# An antibody Fv series against a Flavobacterium plasmid stabilization system protein

The starting design was an antibody Fv modelled against a plasmid stabilization system protein from Flavobacterium. All structures and binding effects here were computed, and none was tested by experiment. Numbering is sequential along each chain; binder residues are marked heavy or light, and unmarked residues belong to the target.

Target: MIFEVVIEPRAILDIQDAIDYYESKQSGLGEYFYEVIDGHIETLTKNPFFQIRYKDYHGFPTKKFPFIIFYFIDEKLKTIYILSVFNTSLSPSKYPK

Starting design: VH: EVTLKESGPALVKPTQTLTLTCTFSGFSISYWSIIVGWIRQPPGKALEWLANIYFLDRKTYNPSLKNRLTISKDTSKNQVVLTMTNMDPVDTATYYCARELREDRIVWGQGTMVTVSS VL: DIQMTQSPSSLSASVGDRVTITCLASEDIRSYLAWYQQKPGKAPKLLIYAASNLQSGVPSRFSGSGSGTDYTLTISSLQPEDFATYYCQQIRFDKWTFGGGTKVEIK

Structure prediction before any mutation:
Amino acid sequence: MIFEVVIEPRAILDIQDAIDYYESKQSGLGEYFYEVIDGHIETLTKNPFFQIRYKDYHGFPTKKFPFIIFYFIDEKLKTIYILSVFNTSLSPSKYPK
Amino acid sequence: EVTLKESGPALVKPTQTLTLTCTFSGFSISYWSIIVGWIRQPPGKALEWLANIYFLDRKTYNPSLKNRLTISKDTSKNQVVLTMTNMDPVDTATYYCARELREDRIVWGQGTMVTVSS
Amino acid sequence: DIQMTQSPSSLSASVGDRVTITCLASEDIRSYLAWYQQKPGKAPKLLIYAASNLQSGVPSRFSGSGSGTDYTLTISSLQPEDFATYYCQQIRFDKWTFGGGTKVEIK
């Protein structure tokens, strides 16, 4: 079963900020970060029903980088909404609302 | 303070291609952390969104116009470029560039008027 | 594709009146909505962002409310300088869809 994906503006900006950060540390690392995130999003399109929950949404911790992809599942529309790509070093008070 | 300024021809003949540039000051677009877009407004009519560009050169276009639009970044000139093909008198409008800030706010340029006529 | 239906398309009101303008989104936009004021010959001016947040320098008589698909701009006491056209804009879907606008005329 394949889900459609919508990336909300906060998540777009989170990804852009992370790409800029990692590219500043090493040339090509920003693109590698994006490839890892894109691979995780592809996994969600095939099976989004993970057990980690925060209020009314789900969290998918990333491999290789210290981030959590927060998302919402709309089963009726078969659509996943990527709410944020959260750096786990930040305060939980900054989780998506 | 970040500012945006549109530039391009004031007059275009029908069937020609319009090229508009948005030049940034006070901010480098080589950072991938911005969303930049184009909006137009025909005289006396509503605002119409055209296109966005964001991280890794990803782009979105107004579906009714996507076959005519191309958006790109020129980081060496600190510019975002919009190209619109096959111009027609109905495309006469003020064209704005704009960027999105973190708090879901949009900052607009002043706009540039483009007239399409023979 | 997402559509924004703004109503009314125009209205006339007296100074001091409470004015309400609505936007209906064809899909849930999760408060990713802005309100703009535009006077003739000028670029749009941001009034409200994220559905309900007042932009710095905007008078407190302007307020935004709503959630999901239904959003409202309210002017609690209309002033002569509020004669303008107002637009809503959604930005949730990496697109910047505008409503059709509301022209506010002062009697």
């Amino acid at each position: 079963m394949i889900f459609e994906v919508v990336i909300e503006p906060r998540a777009i900006l989170d990804i852009q900020d992370a790409i800029d950060y990692y590219e500043s540390k090493q040339s090509g690392l920003g693109e590698y970060f994006y490839e890892v995130i894109d691979g995780h999003i592809e996994t969600l399109t095939k099976n989004p029903f993970f057990q980690i929950r925060y209020k009314d949404y789900h969290g998918f911790p990333t491999k290789k980088f210290p981030f959590i992809i927060f998302y919402f599942i709309d089963e009726k529309l078969k659509t996943i909404y990527i709410l944020s790509v959260f750096n786990t070093s930040l305060s939980p008070s900054k989780y998506p609302k | 303070e970040v500012t945006l300024k549109e530039s391009g021809p004031a007059l275009v003949k029908p069937t020609q291609t319009l090229t508009l540039t948005c030049t940034f000051s006070g901010f480098s677009i080589s950072y991938w952390s911005i969303i930049v877009g184009w909006i137009r407004q025909p005289p006396g009519k509503a605002l119409e969104w055209l296109a966005n560009i964001y991280f890794l050169d990803r782009k979105t276009y107004n579906p009714s116009l996507k076959n005519r639009l191309t958006i790109s970044k020129d980081t060496s000139k600190n510019q975002v470029v919009l190209t619109m093909t096959n111009m027609d008198p109905v495309d006469t409008a003020t064209y704005y560039c704009a960027r999105e800030l973190r708090e879901d706010r949009i900052v607009w340029g002043q706009g540039t008027m483009v007239t399409v006529s023979s | 594709d997402i559509q924004m239906t703004q109503s009314p398309s125009s209205l006339s009101a007296s100074v001091g009146d409470r004015v309400t303008i609505t936007c209906l989104a064809s899909e849930d936009i999760r408060s990713y909505l802005a309100w703009y004021q535009q006077k003739p010959g000028k670029a749009p001016k941001l009034l409200i962002y994220a559905a309900s947040n007042l932009q710095s320098g905007v008078p407190s008589r302007f307020s935004g409310s709503g959630s999901g698909t239904d959003y409202t701009l309210t002017i609690s006491s209309l002033q002569p300088e509020d004669f303008a056209t107002y637009y809503c804009q959604q930005i949730r879907f990496d697109k910047w869809t505008f409503g059709g606008g509301t022209k506010v005329e002062i009697k």

The heavy chain covered a helical surface. Heavy Phe55 lay against Ile12, Ile15, Gln16, Ile19 and Tyr34, while heavy Arg102 formed salt bridges with Asp14 and Asp17. Light Arg30 and light Arg92 paired with Glu8 in a loop, and light Phe93 rested on the strand residues Val6 and Tyr81.

## Round 1: heavy D104R

Heavy D104R scored far below the starting design. The aspartate in CDR-H3 had only grazed Pro9, and the variant could not be placed reliably on the target. A long, positive side chain may have been unwelcome near Arg10.

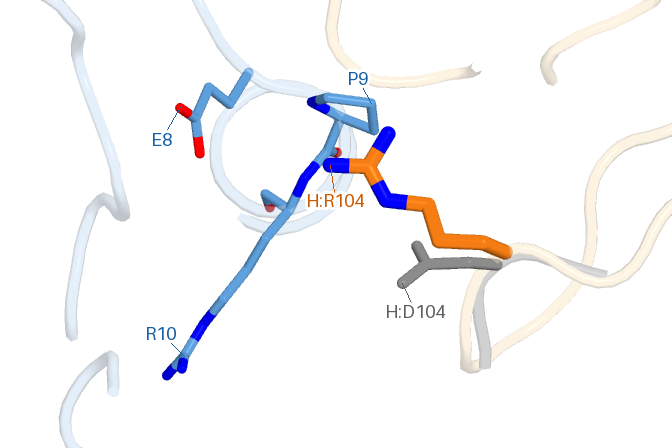
Heavy D104R laid onto the earlier pose near Glu8, Pro9 and Arg10, with the old side chain gray, the new one orange and target residues blue. Only one of the repeated predictions is pictured each time, with dashes for its possible hydrogen bonds; a bond that most other predictions lack is treated as absent in the text.

## Round 2: heavy I34W + heavy R102A

With heavy I34W + heavy R102A, predicted binding was far weaker, and no dependable pose emerged. Heavy Ile34 had hydrogen-bonded through its backbone to Gln16, and heavy Arg102 had engaged Leu13, Asp14 and Asp17. Alanine cannot form salt bridges, and tryptophan may have crowded CDR-H1, but their effects were not separated.

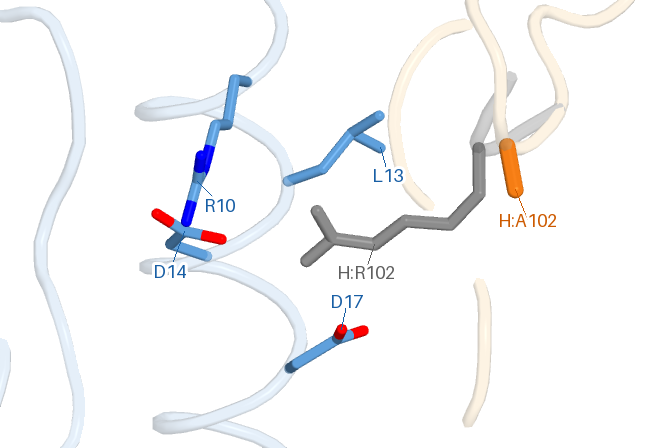
Heavy R102A laid onto the earlier pose, with Arg10, Leu13, Asp14 and Asp17.

## Round 3: heavy W32V

Heavy W32V scored above the start and became the best design so far. The tryptophan had leaned on Ile19 and Glu31, whereas valine only brushed Asp20, and light Phe93 lost contact with Val6. These losses did not explain the gain, although a smaller residue may have let CDR-H1 settle more easily.

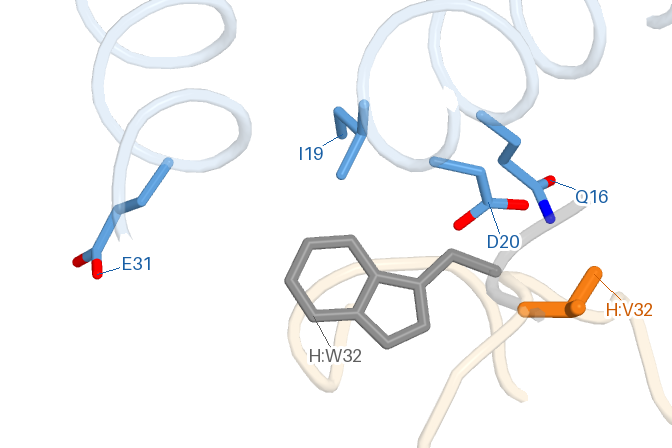
Heavy W32V with Gln16, Ile19, Asp20 and Glu31.

## Round 4: heavy L101Y + light R92Y

Heavy L101Y + light R92Y was predicted to destabilize the complex greatly, leaving its arrangement uncertain. Heavy Leu101 had scarcely reached Leu13, but light Arg92 had lain against Tyr81 and formed a salt bridge with Glu8. Losing that charge pair was a plausible cause, as was extra bulk in CDR-H3.

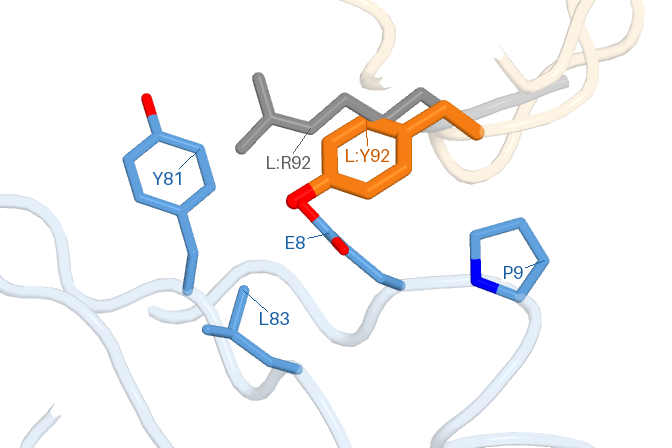
Light R92Y laid onto the earlier pose, with Glu8, Pro9, Tyr81 and Leu83.

## Round 5: heavy V32R + light R92K

Heavy V32R + light R92K scored far below the best design so far and gave no trustworthy pose. Lysine kept the positive charge, but may not have matched arginine's flat guanidinium group against Glu8 and Tyr81. Alternatively, a long side chain may have fitted poorly where heavy Val32 had skimmed Asp20.

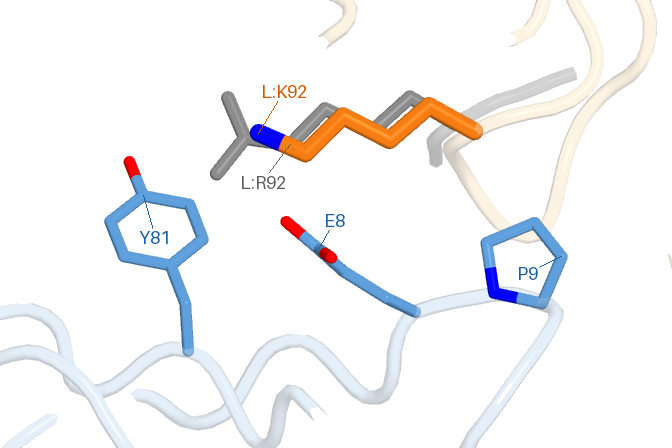
Light R92K laid onto the earlier pose, with Glu8, Pro9 and Tyr81.

## Round 6: heavy D104A + light D94N

Predicted binding was far stronger with heavy D104A + light D94N, and both replacements were carried forward. Light Asp94 had made no lasting target contact, whereas asparagine, whose amide can donate a hydrogen bond, bonded to the Ile7 backbone. Heavy Ala104 gave up the marginal contact with Pro9.

Elsewhere, heavy Arg58 gained contacts with Ile7 and Tyr34, while heavy Arg102 lost its salt bridge to Asp14. Both the new bond and the removal of negative charge facing an acidic surface may have helped.

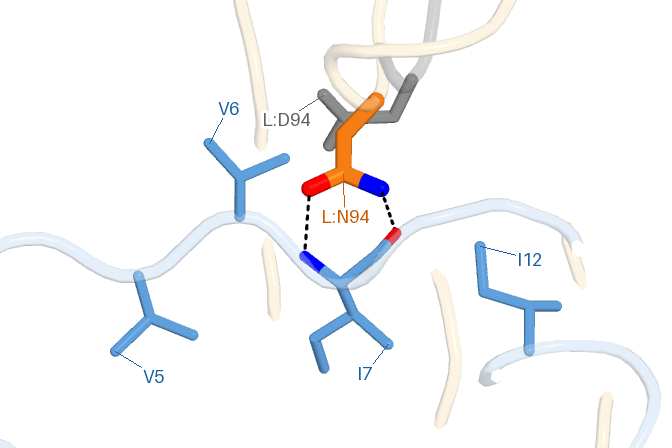
Light D94N with Val5, Val6, Ile7 and Ile12.

## Round 7: heavy Y31F + heavy E100R

Heavy Y31F + heavy E100R scored far below the round 6 design, with no reliable placement. Heavy Tyr31 had lacked a steady partner and heavy Glu100 had only grazed Gln16, so lost contacts offered little explanation. The charge reversal, chemically the larger change, may have disturbed CDR-H3.

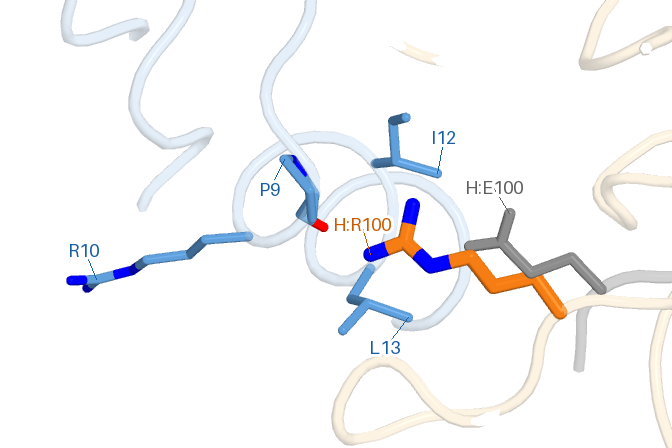
Heavy E100R with Pro9, Arg10, Ile12 and Leu13.

## Round 8: heavy L56K + heavy R102K

Heavy L56K + heavy R102K was predicted to stabilize the complex, and the pair was kept. Heavy Lys56 preserved leucine's packing against Tyr34, added a backbone hydrogen bond to it, and formed salt bridges with Glu35 and Asp38. Lysine's hydrocarbon stem and charged tip appeared to suit this aromatic and acidic patch.

Heavy Lys102 retained the Asp17 salt bridge but lost the contacts arginine had by then made with Leu13 and Asp20. The contacts pointed toward heavy Lys56, though neither replacement was tested alone.

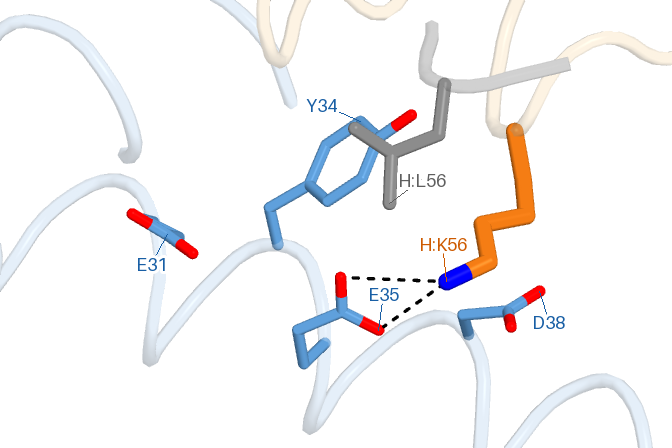
Heavy L56K with Glu31, Tyr34, Glu35 and Asp38.

## Round 9: heavy E103L + light F93I

Heavy E103L + light F93I made predicted binding far weaker. Light Ile93 reached only Val6, where phenylalanine had spanned Val6 and Tyr81 in the round 8 design. Heavy position 103 stayed at the fringe of Leu13, and heavy Tyr31 shifted from Glu31 and Tyr34 toward Ile19 and Asp20. Lost aromatic packing may have mattered, but so may the CDR-H3 change.

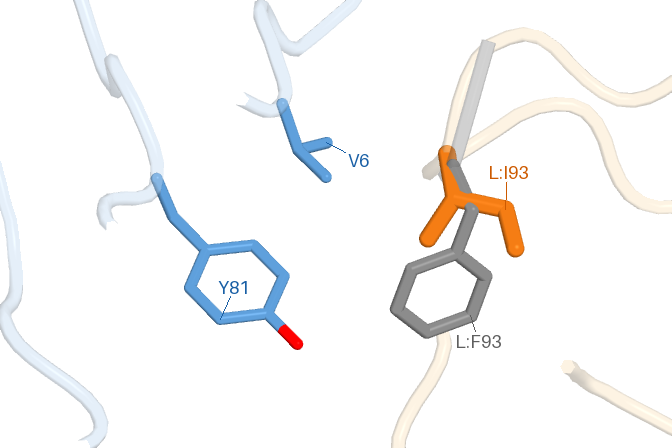
Light F93I with Val6 and Tyr81.

## Round 10: heavy V32I

Heavy V32I scored about level with the best design so far and was not adopted. Valine had rested against Gln16, while the slightly larger isoleucine only skimmed Gln16 and Tyr34. Neighboring heavy Ser33 traded hydrogen bonds to Gln16 for packing against Ile12 and Gln16, changes that may have cancelled out.

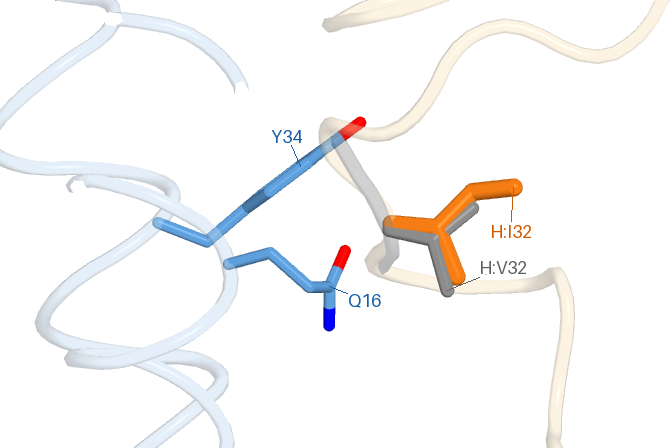
Heavy V32I with Gln16 and Tyr34.

## Round 11: heavy S33R + heavy F55L

Heavy S33R + heavy F55L was predicted to destabilize the complex. Heavy Arg33 gained a salt bridge with Asp20 but lost serine's hydrogen bonds to the Ile12 and Gln16 backbone. Heavy Phe55 had reached Ile7, Ile15, Tyr34, Ile37, Asp38 and Ile41, whereas leucine met only Ile12, Ile15 and Tyr34. Heavy Lys56 also lost its bridge to Glu35. The new charge pair apparently could not offset these losses.

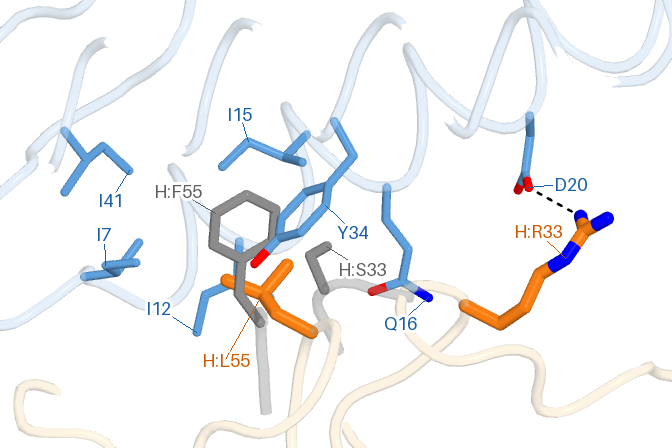
Heavy S33R + heavy F55L with Ile7, Ile12, Ile15, Gln16, Asp20, Tyr34 and Ile41.

## Round 12: light N94F

Light N94F scored far below the best design so far. Phenylalanine lay against Ile12, giving up asparagine's packing on Ile7 and its hydrogen bond to that backbone. Heavy Tyr31 also left Glu31 and Tyr34. This single replacement suggested that hydrophobic contact was a poor substitute for a polar partner at the strand.

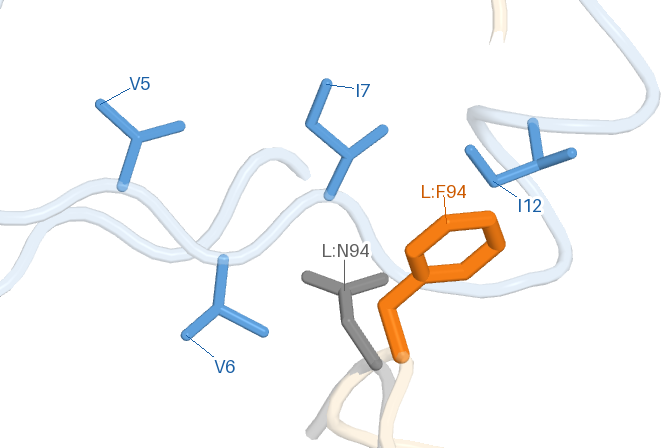
Light N94F with Val5, Val6, Ile7 and Ile12.

## Round 13: light N94V

With light N94V, predicted binding was far weaker. Valine made only glancing contact with Ile7 and Ile12, the bond to the Ile7 backbone disappeared, and heavy Tyr31 lost its hydrogen bond to Glu31. Since small and large nonpolar residues both fared badly, the missing amide was a likelier cause than size.

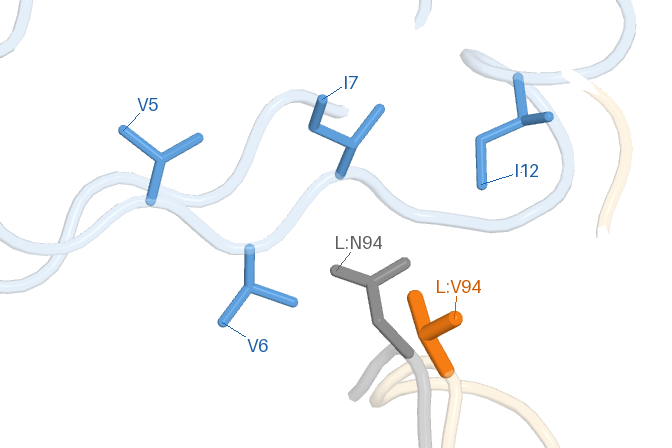
Light N94V with Val5, Val6, Ile7 and Ile12.

## Round 14: heavy Y31F + heavy A104I

Heavy Y31F + heavy A104I left predicted binding essentially unchanged and was not kept. Heavy Phe31 still lay against Glu31 and Tyr34 but lacked tyrosine's hydrogen bond to Glu31. Heavy Ile104 pressed against Pro9 and Leu13, which alanine had hardly reached. The effects may have been small or offsetting. Tolerance of heavy Phe31 here cast suspicion on heavy E100R in round 7, although the backgrounds differed.

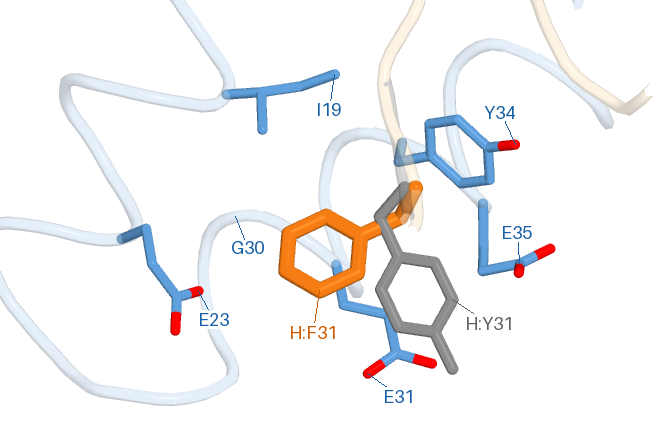
Heavy Y31F with Ile19, Glu23, Gly30, Glu31, Tyr34 and Glu35.

## Round 15: heavy K102M + light Y32H

Heavy K102M + light Y32H was predicted to destabilize the complex severely. Methionine exchanged the Asp17 salt bridge for packing against Leu13. Light His32 kept contact with Pro9 but lost tyrosine's packing on Glu8 and hydrogen bond to the Arg10 backbone. Either polar loss could have contributed.

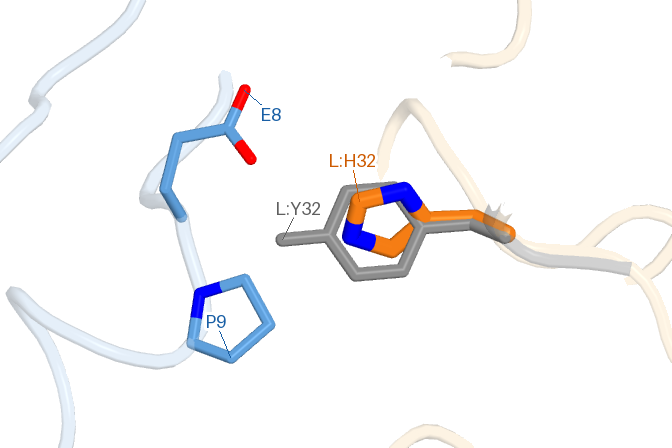
Light Y32H with Glu8 and Pro9, the old binder laid onto the new pose.

## The final design and what the predictions favored

The round 8 design was the best overall and scored far above the start, with a confidently modelled interface. It carried heavy W32V + L56K + R102K + D104A and light D94N.

Final design: VH: EVTLKESGPALVKPTQTLTLTCTFSGFSISYVSIIVGWIRQPPGKALEWLANIYFKDRKTYNPSLKNRLTISKDTSKNQVVLTMTNMDPVDTATYYCARELKEARIVWGQGTMVTVSS VL: DIQMTQSPSSLSASVGDRVTITCLASEDIRSYLAWYQQKPGKAPKLLIYAASNLQSGVPSRFSGSGSGTDYTLTISSLQPEDFATYYCQQIRFNKWTFGGGTKVEIK

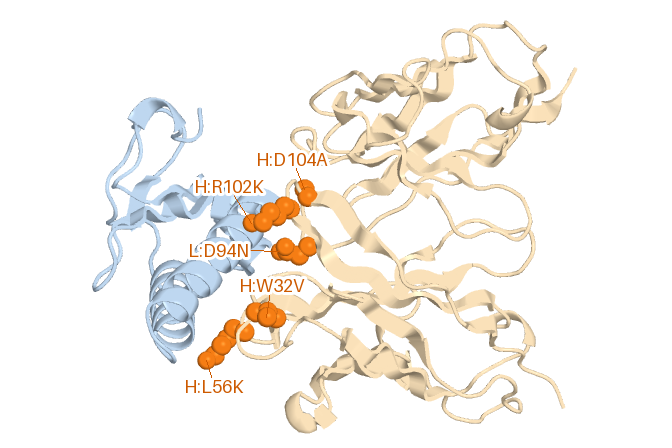
The whole final complex, with the target pale blue, the binder pale orange and side chains that differ from the start as orange spheres.

On the helices, the predictions favored an aromatic ring at heavy 55 against the hydrophobic patch around Ile15 and Tyr34, and a small hydrogen-bonding residue at heavy 33 beside Gln16. Positive side chains suited the surrounding acids: heavy 56 and 58 at the Glu35 and Asp38 patch, heavy 102 at Asp17, and light 30 and 92 at Glu8. Toward the strands, the models preferred asparagine at light 94 for the Ile7 backbone, phenylalanine at light 93 across Val6 and Tyr81, and tyrosine at light 32 over Glu8 and Pro9. Aliphatic residues suited heavy 32 and 104.

Single replacements gave the clearest choices to avoid: nonpolar residues at light 94, arginine at heavy 104 and tryptophan at heavy 32. Paired replacements argued, less directly, against neutralizing heavy 102, replacing light Arg92, shrinking the interface aromatics or placing arginine at heavy 100. Positive charge appeared useful where it met a target carboxylate without displacing other close contacts.